Q: The target is a DUF1971 domain-containing protein from unclassified Myxococcales, possibly just one domain of it, and the binder is a 66-residue minibinder.

Target: MASPPESPIVSFRQDEAGDWIAELACGHSQHVRHRPPMEVREWVVTEEGRRGRIGARLPCRFCRMPRVPAAATEYKRTLIFDASTTPSGLRKRHTTKEGVWGEIVVLEGRVLYVIEDEEDASFILRPGVPGSIAPEAPHHVEPYEDARFFVRFLR

Starting binder: QRNFKGGWSKRDLRAIRKVLQKMAGLEDGDFGKEGAYPEAEMVESLNNMSEEEYEQFKELMPEELQ

This is the structural model for those sequences.
């Protein structure tokens, strides 16, 4: 699996729960948590530690996600699929038609979304974390057992 | 109850597949030769869909195919 592009940290902010979020130069963000023993990042809990990490590069999983043009508007949606109702064609390499953008919207659970290229890029989609499909871009999905999702089409 | 077995002609297979993909909202995807549904899934879908869905399927089928 190809490593995501890296982007430097430019600032930090806290979410409503008080967890720290690193803001990256690419415009994306990601949580940076200290939750031993699985996630040990002692530096994030102090202002001095966070200041020392400004400019440090983090991999950004969303930099390989295409961006739907702001002018594109939704014109169609699929049915809501779950793991048992997802058509087999979506689990195999396929595309959207020329000029057609897609967005995978997860209502429950998780969906693995793979953009197929010389080196695949994969994303775990979930409620509030959709996947964008560029026109004619080869891809496939693998819904988890608990998934419920649909695809909307834009042009 | 419906009891489809498959074995459709290539023409009928393409027509049925096109309708099933439209009903699922997948008509603007490109899934290659077998479309979004292999024949076995088409058979299962037609046999297991609700009566309301089956009426919709029949309405969308070309008239010449009944």
């Amino acid at each position: 699996m190809a490593s995501p592009p890296e982007s430097p940290i430019v600032s930090f902010r806290q979410d409503e729960a008080g967890d720290w979020i690193a803001e990256l130069a690419c415009g994306h963000s990601q949580h940076v948590r200290h939750r031993p023993p699985m996630e040990v990042r002692e530096w994030v809990v102090t202002e001095e530690g966070r200041r020392g990490r400004i400019g440090a590069r983090l991999p950004c999983r969303f930099c390989r996600m295409p961006r739907v043009p702001a002018a594109a508007t939704e014109y169609k949606r699929t049915l809501i699929f779950d793991a048992s109702t997802t058509p087999s064609g979506l689990r195999k390499r396929h595309t959207t038609k020329e000029g057609v953008w897609g967005e995978i919207v997860v209502l429950e659970g998780r969906v693995l979304y793979v953009i197929e290229d010389e080196e695949d890029a994969s994303f775990i989609l979930r409620p509030g974390v959709p996947g964008s499909i560029a026109p004619e871009a080869p891809h496939h999905v693998e819904p988890y057992e608990d998934a419920r999702f649909f695809v909307r089409f834009l042009r | 109850q419906r009891n489809f077995k498959g074995g459709w002609s290539k023409r009928d297979l393409r027509a049925i597949r096109k309708v099933l993909q439209k009903m699922a909202g997948l008509e603007d995807g490109d899934f290659g030769k077998e479309g979004a549904y292999p024949e076995a899934e088409m058979v299962e879908s037609l046999n297991n869909m609700s009566e309301e869905e089956y009426e919709q399927f029949k309405e969308l089928m070309p008239e010449e195919l009944q």

How does the starting design sit?

A: Mostly through the loop between its first two helices. Binder Ala24, Asp28, Asp30 and Ala36 form backbone hydrogen bonds with target Leu79, Lys97, Thr95 and Gly89, respectively. Binder Leu26 and Phe31 lie against target Leu90 and nearby residues, while Glu27 forms a salt bridge with target Lys76 and Glu41 hydrogen-bonds to target Ser88. All structures and binding changes here are computed by a predictive model, not measured.

Q: Binder Ala36, in the loop, shares a backbone hydrogen bond with target Gly89. What does A36P do to predicted affinity?

A: It lowers it sharply, leaving no reliable placement on the target. Proline lacks an amide hydrogen and restricts the backbone, either of which could disrupt that pairing.

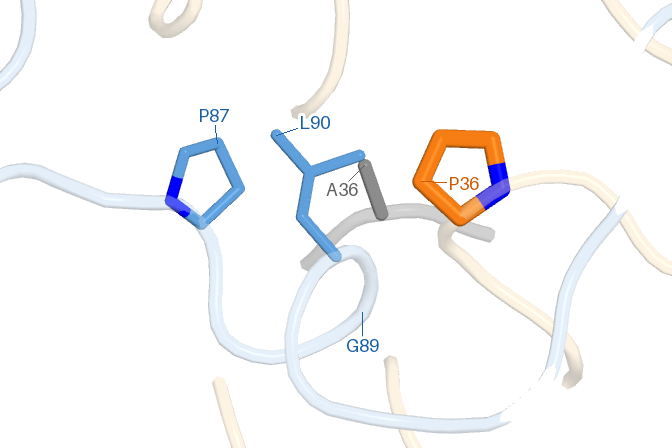
A36P near target Pro87, Gly89 and Leu90, with the old side chain gray, the new one orange and target residues blue. Only one of the repeated predictions is pictured each time, with dashes for its possible hydrogen bonds; the description keeps to bonds found in a majority of the models.

Q: Ala24, in the binder's first helix, bonds to the backbone of target Leu79 and touches Phe81. What is the net effect of A24G?

A: A large predicted loss, with no dependable pose. Glycine removes a nonpolar methyl group and may loosen the helix that positions the backbone bond.

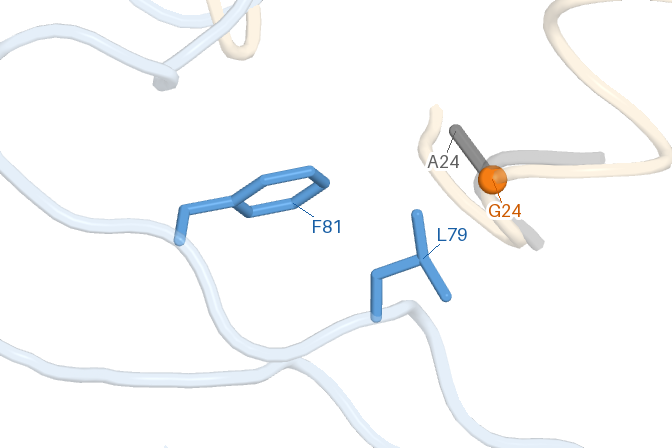
A24G overlaid on the parent pose, beside target Leu79 and Phe81.

Q: Binder Asp28 hydrogen-bonds to target Tyr75, contacts Phe153 and pairs with the Lys97 backbone. Does D28R retain, exceed or fall short of the parent sequence's binding?

A: It falls far short in the prediction, and its position is uncertain. A long, positive side chain probably suits a site near target Lys76, Lys97 and Arg155 poorly.

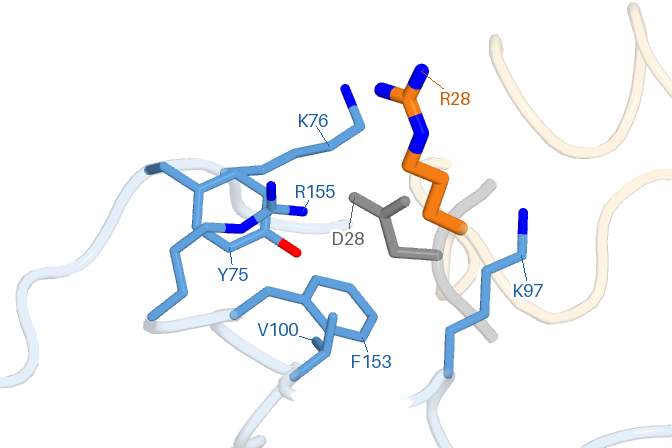
D28R overlaid on the parent pose, among target Tyr75, Lys76, Lys97, Phe153 and Arg155.

Q: Binder Asp30 pairs with the backbone of target Thr95, while Gly6 and Tyr54 make no lasting contact. What is expected of G6E+D30N+Y54F?

A: Binding is likely much impaired, and no convincing complex emerges. The contacts do not explain this, and no single substitution can be blamed.

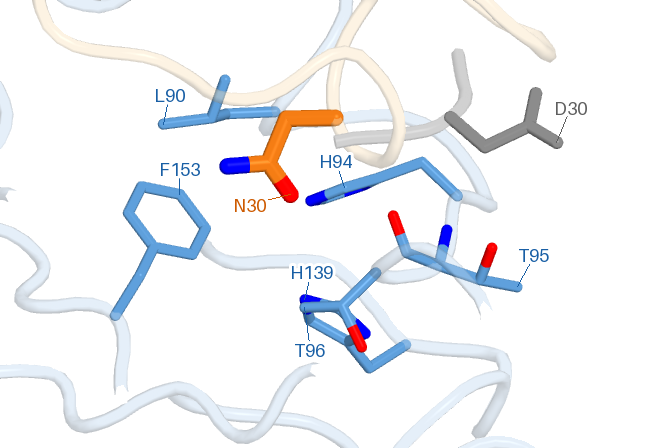
D30N overlaid on the parent pose, near target His94, Thr95 and Thr96.

Q: Pro38, in the binder's loop, rests against target Ser88. Is the P38T mutant stronger or weaker?

A: Much stronger, as modelled, so it becomes the parent sequence. Thr38 only grazes Ser88, but binder Ala24 gains contact with target Leu79, and Glu41 with target Pro87. Removing proline's constraint may let the surrounding residues settle better.

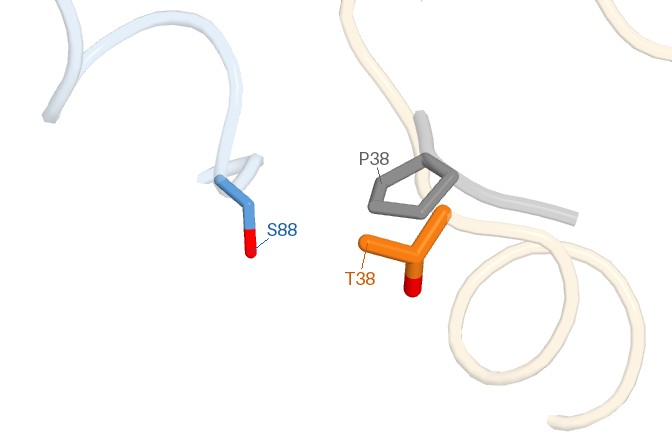
P38T beside target Ser88.

Q: Back to binder Asp28, with its bonds to target Tyr75 and Lys97. Does D28W strengthen or weaken the grip?

A: It greatly weakens the predicted grip. Trp28 reaches a pocket lined by target Leu90, His94, Thr96, Ile133, His139, Val151 and Phe153, but the binder shifts. The aspartate's hydrogen bonds disappear, as do the backbone bonds from binder Glu27 to target Lys97 and Asp30 to Thr95. Burying the ring apparently costs the loop its alignment.

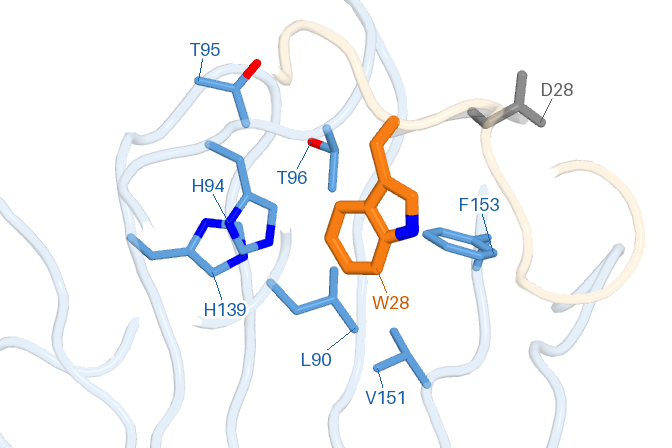
D28W with target Leu90, His94, Thr96, His139, Val151 and Phe153.

Q: What does D28Y, replacing that same hydrogen-bonding aspartate, do to affinity?

A: It lowers predicted affinity, though less severely. Tyr28 lies against target Leu90, His94, Thr95, Thr96 and Phe153, giving up the Tyr75 and Lys97 bonds. Binder Glu27 trades its backbone bond to Lys97 for a salt bridge. Again, aromatic contact seems not to repay the lost hydrogen bonds.

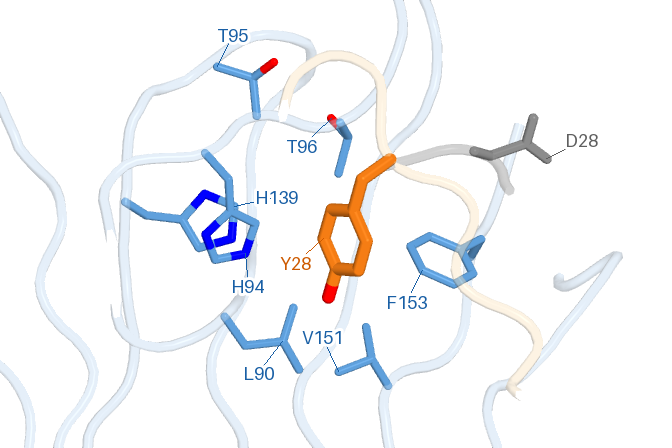
D28Y with target Leu90, His94, Thr95, Thr96 and Phe153.

Q: Binder Ala24 sits against target Leu79, Leu26 meets Thr78 and Phe81, and Thr38 skims Ser88. What is the net effect of A24I+L26F+T38S?

A: A large computed loss. Ile24 adds contact with target Phe81, Phe26 extends to Leu90, Val151 and Phe153, and Ser38 stays marginal. However, binder Asp28 loses touch with target Phe153, and Glu41 with Pro87. The added bulk may displace neighbours, though the substitutions cannot be separated.

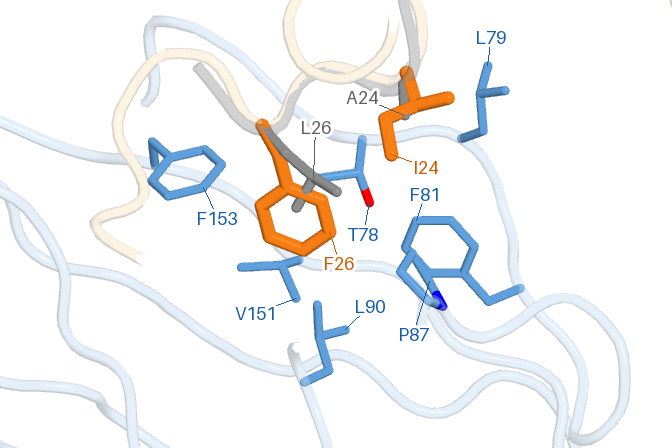
A24I and L26F near target Thr78, Leu79, Phe81, Leu90, Val151 and Phe153.

Q: Leu13, in the binder's first helix, has no regular contact with the target. Does L13Q retain, exceed or fall short of the parent's binding?

A: It is predicted to retain it, and the parent stays. Gln13 is also away from the interface, which probably explains the tolerance. A salt bridge appears between binder Asp28 and target Lys76 without evident benefit.

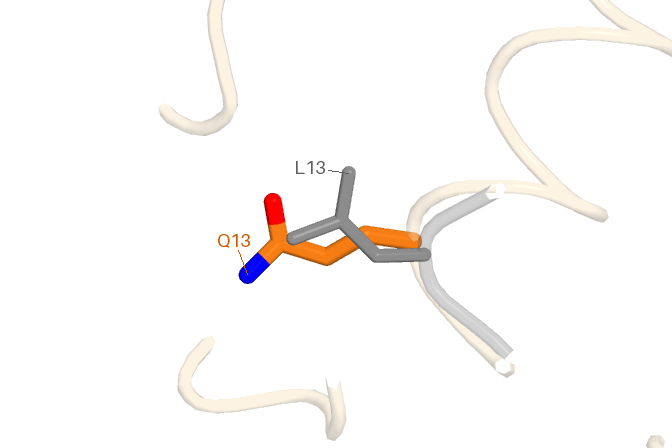
L13Q, with no target residue close enough to be drawn.

Q: Glu34, in the binder's loop, forms a salt bridge with target Lys92. What is the expected outcome of E34Q?

A: Likely comparable binding, so it is not kept. Neutral Gln34 makes no persistent contact, suggesting that the salt bridge contributes little.

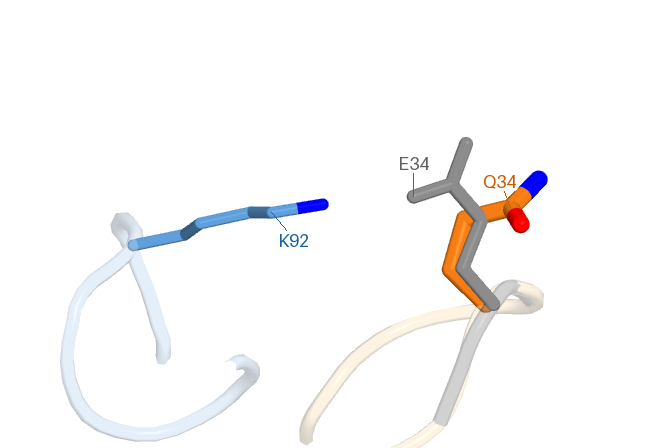
E34Q beside target Lys92.

Q: Binder Met23 brushes target Leu79, Glu34 pairs with Lys92, and Tyr37 leans on Pro87. Is M23G+E34Q+Y37T stronger or weaker?

A: Far weaker by prediction, with no trustworthy pose. Since E34Q alone is tolerated, suspicion falls on a glycine loosening the helix, the loss of an aromatic ring against Pro87, or both.

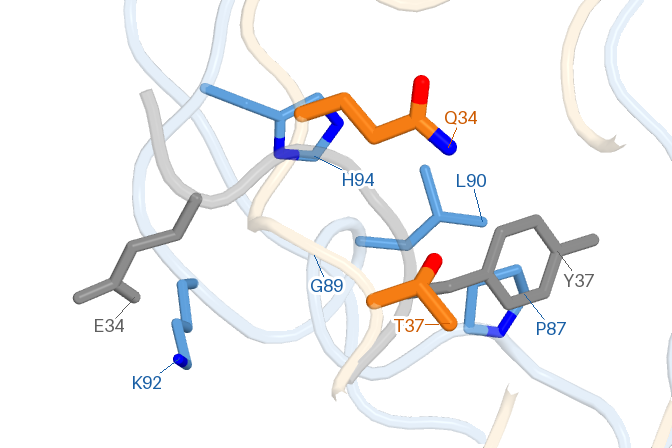
E34Q and Y37T overlaid on the parent pose, near target Pro87, Gly89 and Lys92.

Q: Binder Ala24 meets target Leu79, Asp28 bonds to Tyr75 and Lys97, and Phe31 covers Gly89, Leu90 and His94. How does A24D+D28S+F31L affect the grip?

A: The modelled grip weakens greatly, and the binder finds no clear position. The mutant puts charge beside a nonpolar patch, removes the carboxylate at 28 and shrinks a hydrophobic contact; any of these could be responsible.

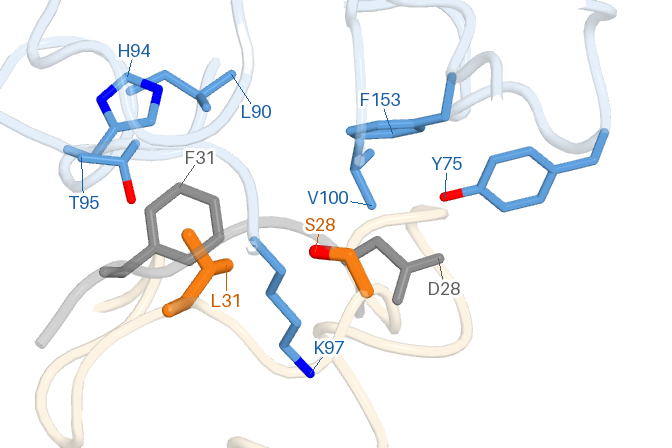
D28S and F31L overlaid on the parent pose, near target Tyr75, Leu90, His94 and Lys97.

Q: Binder Asp28 bonds to target Tyr75 and Lys97, Asp30 to the Thr95 backbone, and Ala36 now to the backbones of both Ser88 and Gly89. What does D28E+D30N+A36F do to affinity?

A: Nothing meaningful; predicted affinity holds steady and the parent stays. All those bonds survive. Glu28 adds contact with target Val100 and a salt bridge with Arg155, and Phe36 touches Pro87, while binder Ala24 loses its packing against Leu79. Keeping the acid at 28 and the backbone pairing probably accounts for the tolerance.

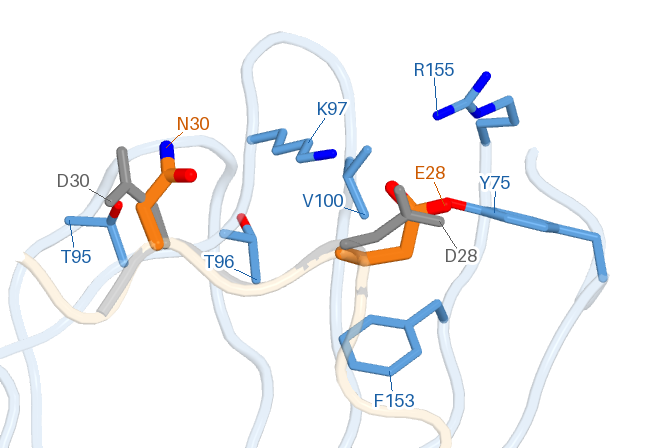
D28E and D30N with target Tyr75, Thr95, Lys97, Val100, Phe153 and Arg155.

Q: Binder Leu26 nestles against target Thr78 and Phe81. What is the net effect of L26N?

A: A large loss in predicted binding. The binder adopts a different pose, in which Asn26 has no stable contact. Asparagine is similar in size but polar, so this site probably needs a hydrophobic anchor.

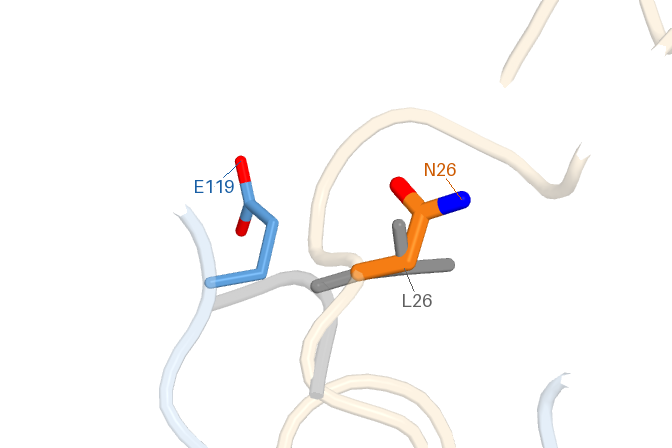
L26N near target Glu119, with the parent binder overlaid on the mutant's pose.

Q: Gly29, in the binder's loop, only lightly touches target Thr95, Thr96, Lys97 and Phe153. Leu13 and Glu44, in the first and second helices, have no lasting contacts. Does L13Q+G29F+E44K retain, exceed or fall short of the parent's binding?

A: It clearly exceeds it in the prediction and becomes the parent sequence. Phe29 fills the pocket of target Leu90, His94, Thr96, Ile133, His139, Val151 and Phe153. Trp28 reaches the same pocket, but from position 29 the ring leaves the loop's hydrogen bonds intact. Lys44 bonds to the backbone of target Ser84, Gln13 stays clear, and binder Leu26 loses contact with target Thr78. Filling the pocket is a plausible cause, although its effect is not separated from that of Lys44.

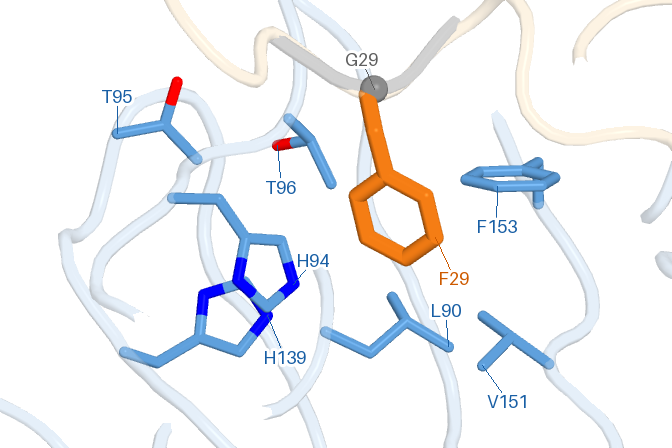
G29F with target Leu90, His94, Thr96, His139, Val151 and Phe153.

Q: Binder Phe29 occupies that pocket, Ala36 pairs with target Ser88 and Gly89, and Thr38 lies at the edge of Ser88. What is expected of F29S+A36K+T38Q?

A: Likely much impaired binding, with no credible pose. Serine is too small and polar to fill the pocket, though the other substitutions may contribute.

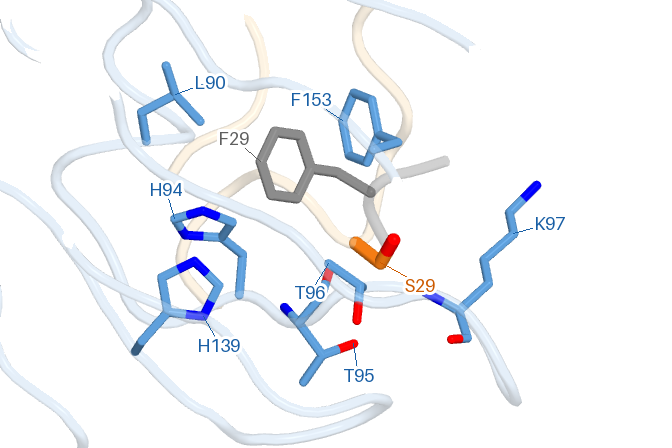
F29S overlaid on the parent pose, near target Leu90, His94, Thr96, His139 and Phe153.

Q: Which design is best overall?

A: The one carrying L13Q+G29F+P38T+E44K, which has a confidently modelled interface and far better predicted binding than the start.

Final binder: QRNFKGGWSKRDQRAIRKVLQKMAGLEDFDFGKEGAYTEAEMVKSLNNMSEEEYEQFKELMPEELQ

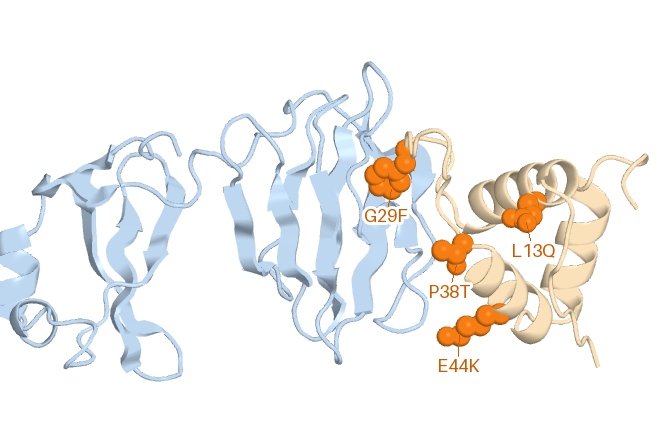
The final complex, with the target pale blue, the binder pale orange and side chains that differ from the start as orange spheres.

Q: What does this target want from a binder?

A: The predictions favor a loop held by backbone hydrogen bonds from binder positions 24, 27, 28, 30 and 36 to target Leu79, Lys97, Thr95, Ser88 and Gly89. They favor alanine at 24, hydrophobic leucine at 26 against target Phe81, and an acid at 28 bonding to Tyr75. The best design also has phenylalanine at 29 in the pocket by target Phe153, aromatic rings at 31 and 37 against Leu90 and Pro87, and Glu41 and Lys44 bonding to Ser88 and Ser84, though none of these is tested alone.

Threonine is preferred over proline at 38, while positions 13 and 34 accept glutamine. The predictions argue against glycine at 24, asparagine at 26, arginine or aromatic rings at 28, proline at 36, and extra bulk that comes at the expense of the loop's hydrogen bonds.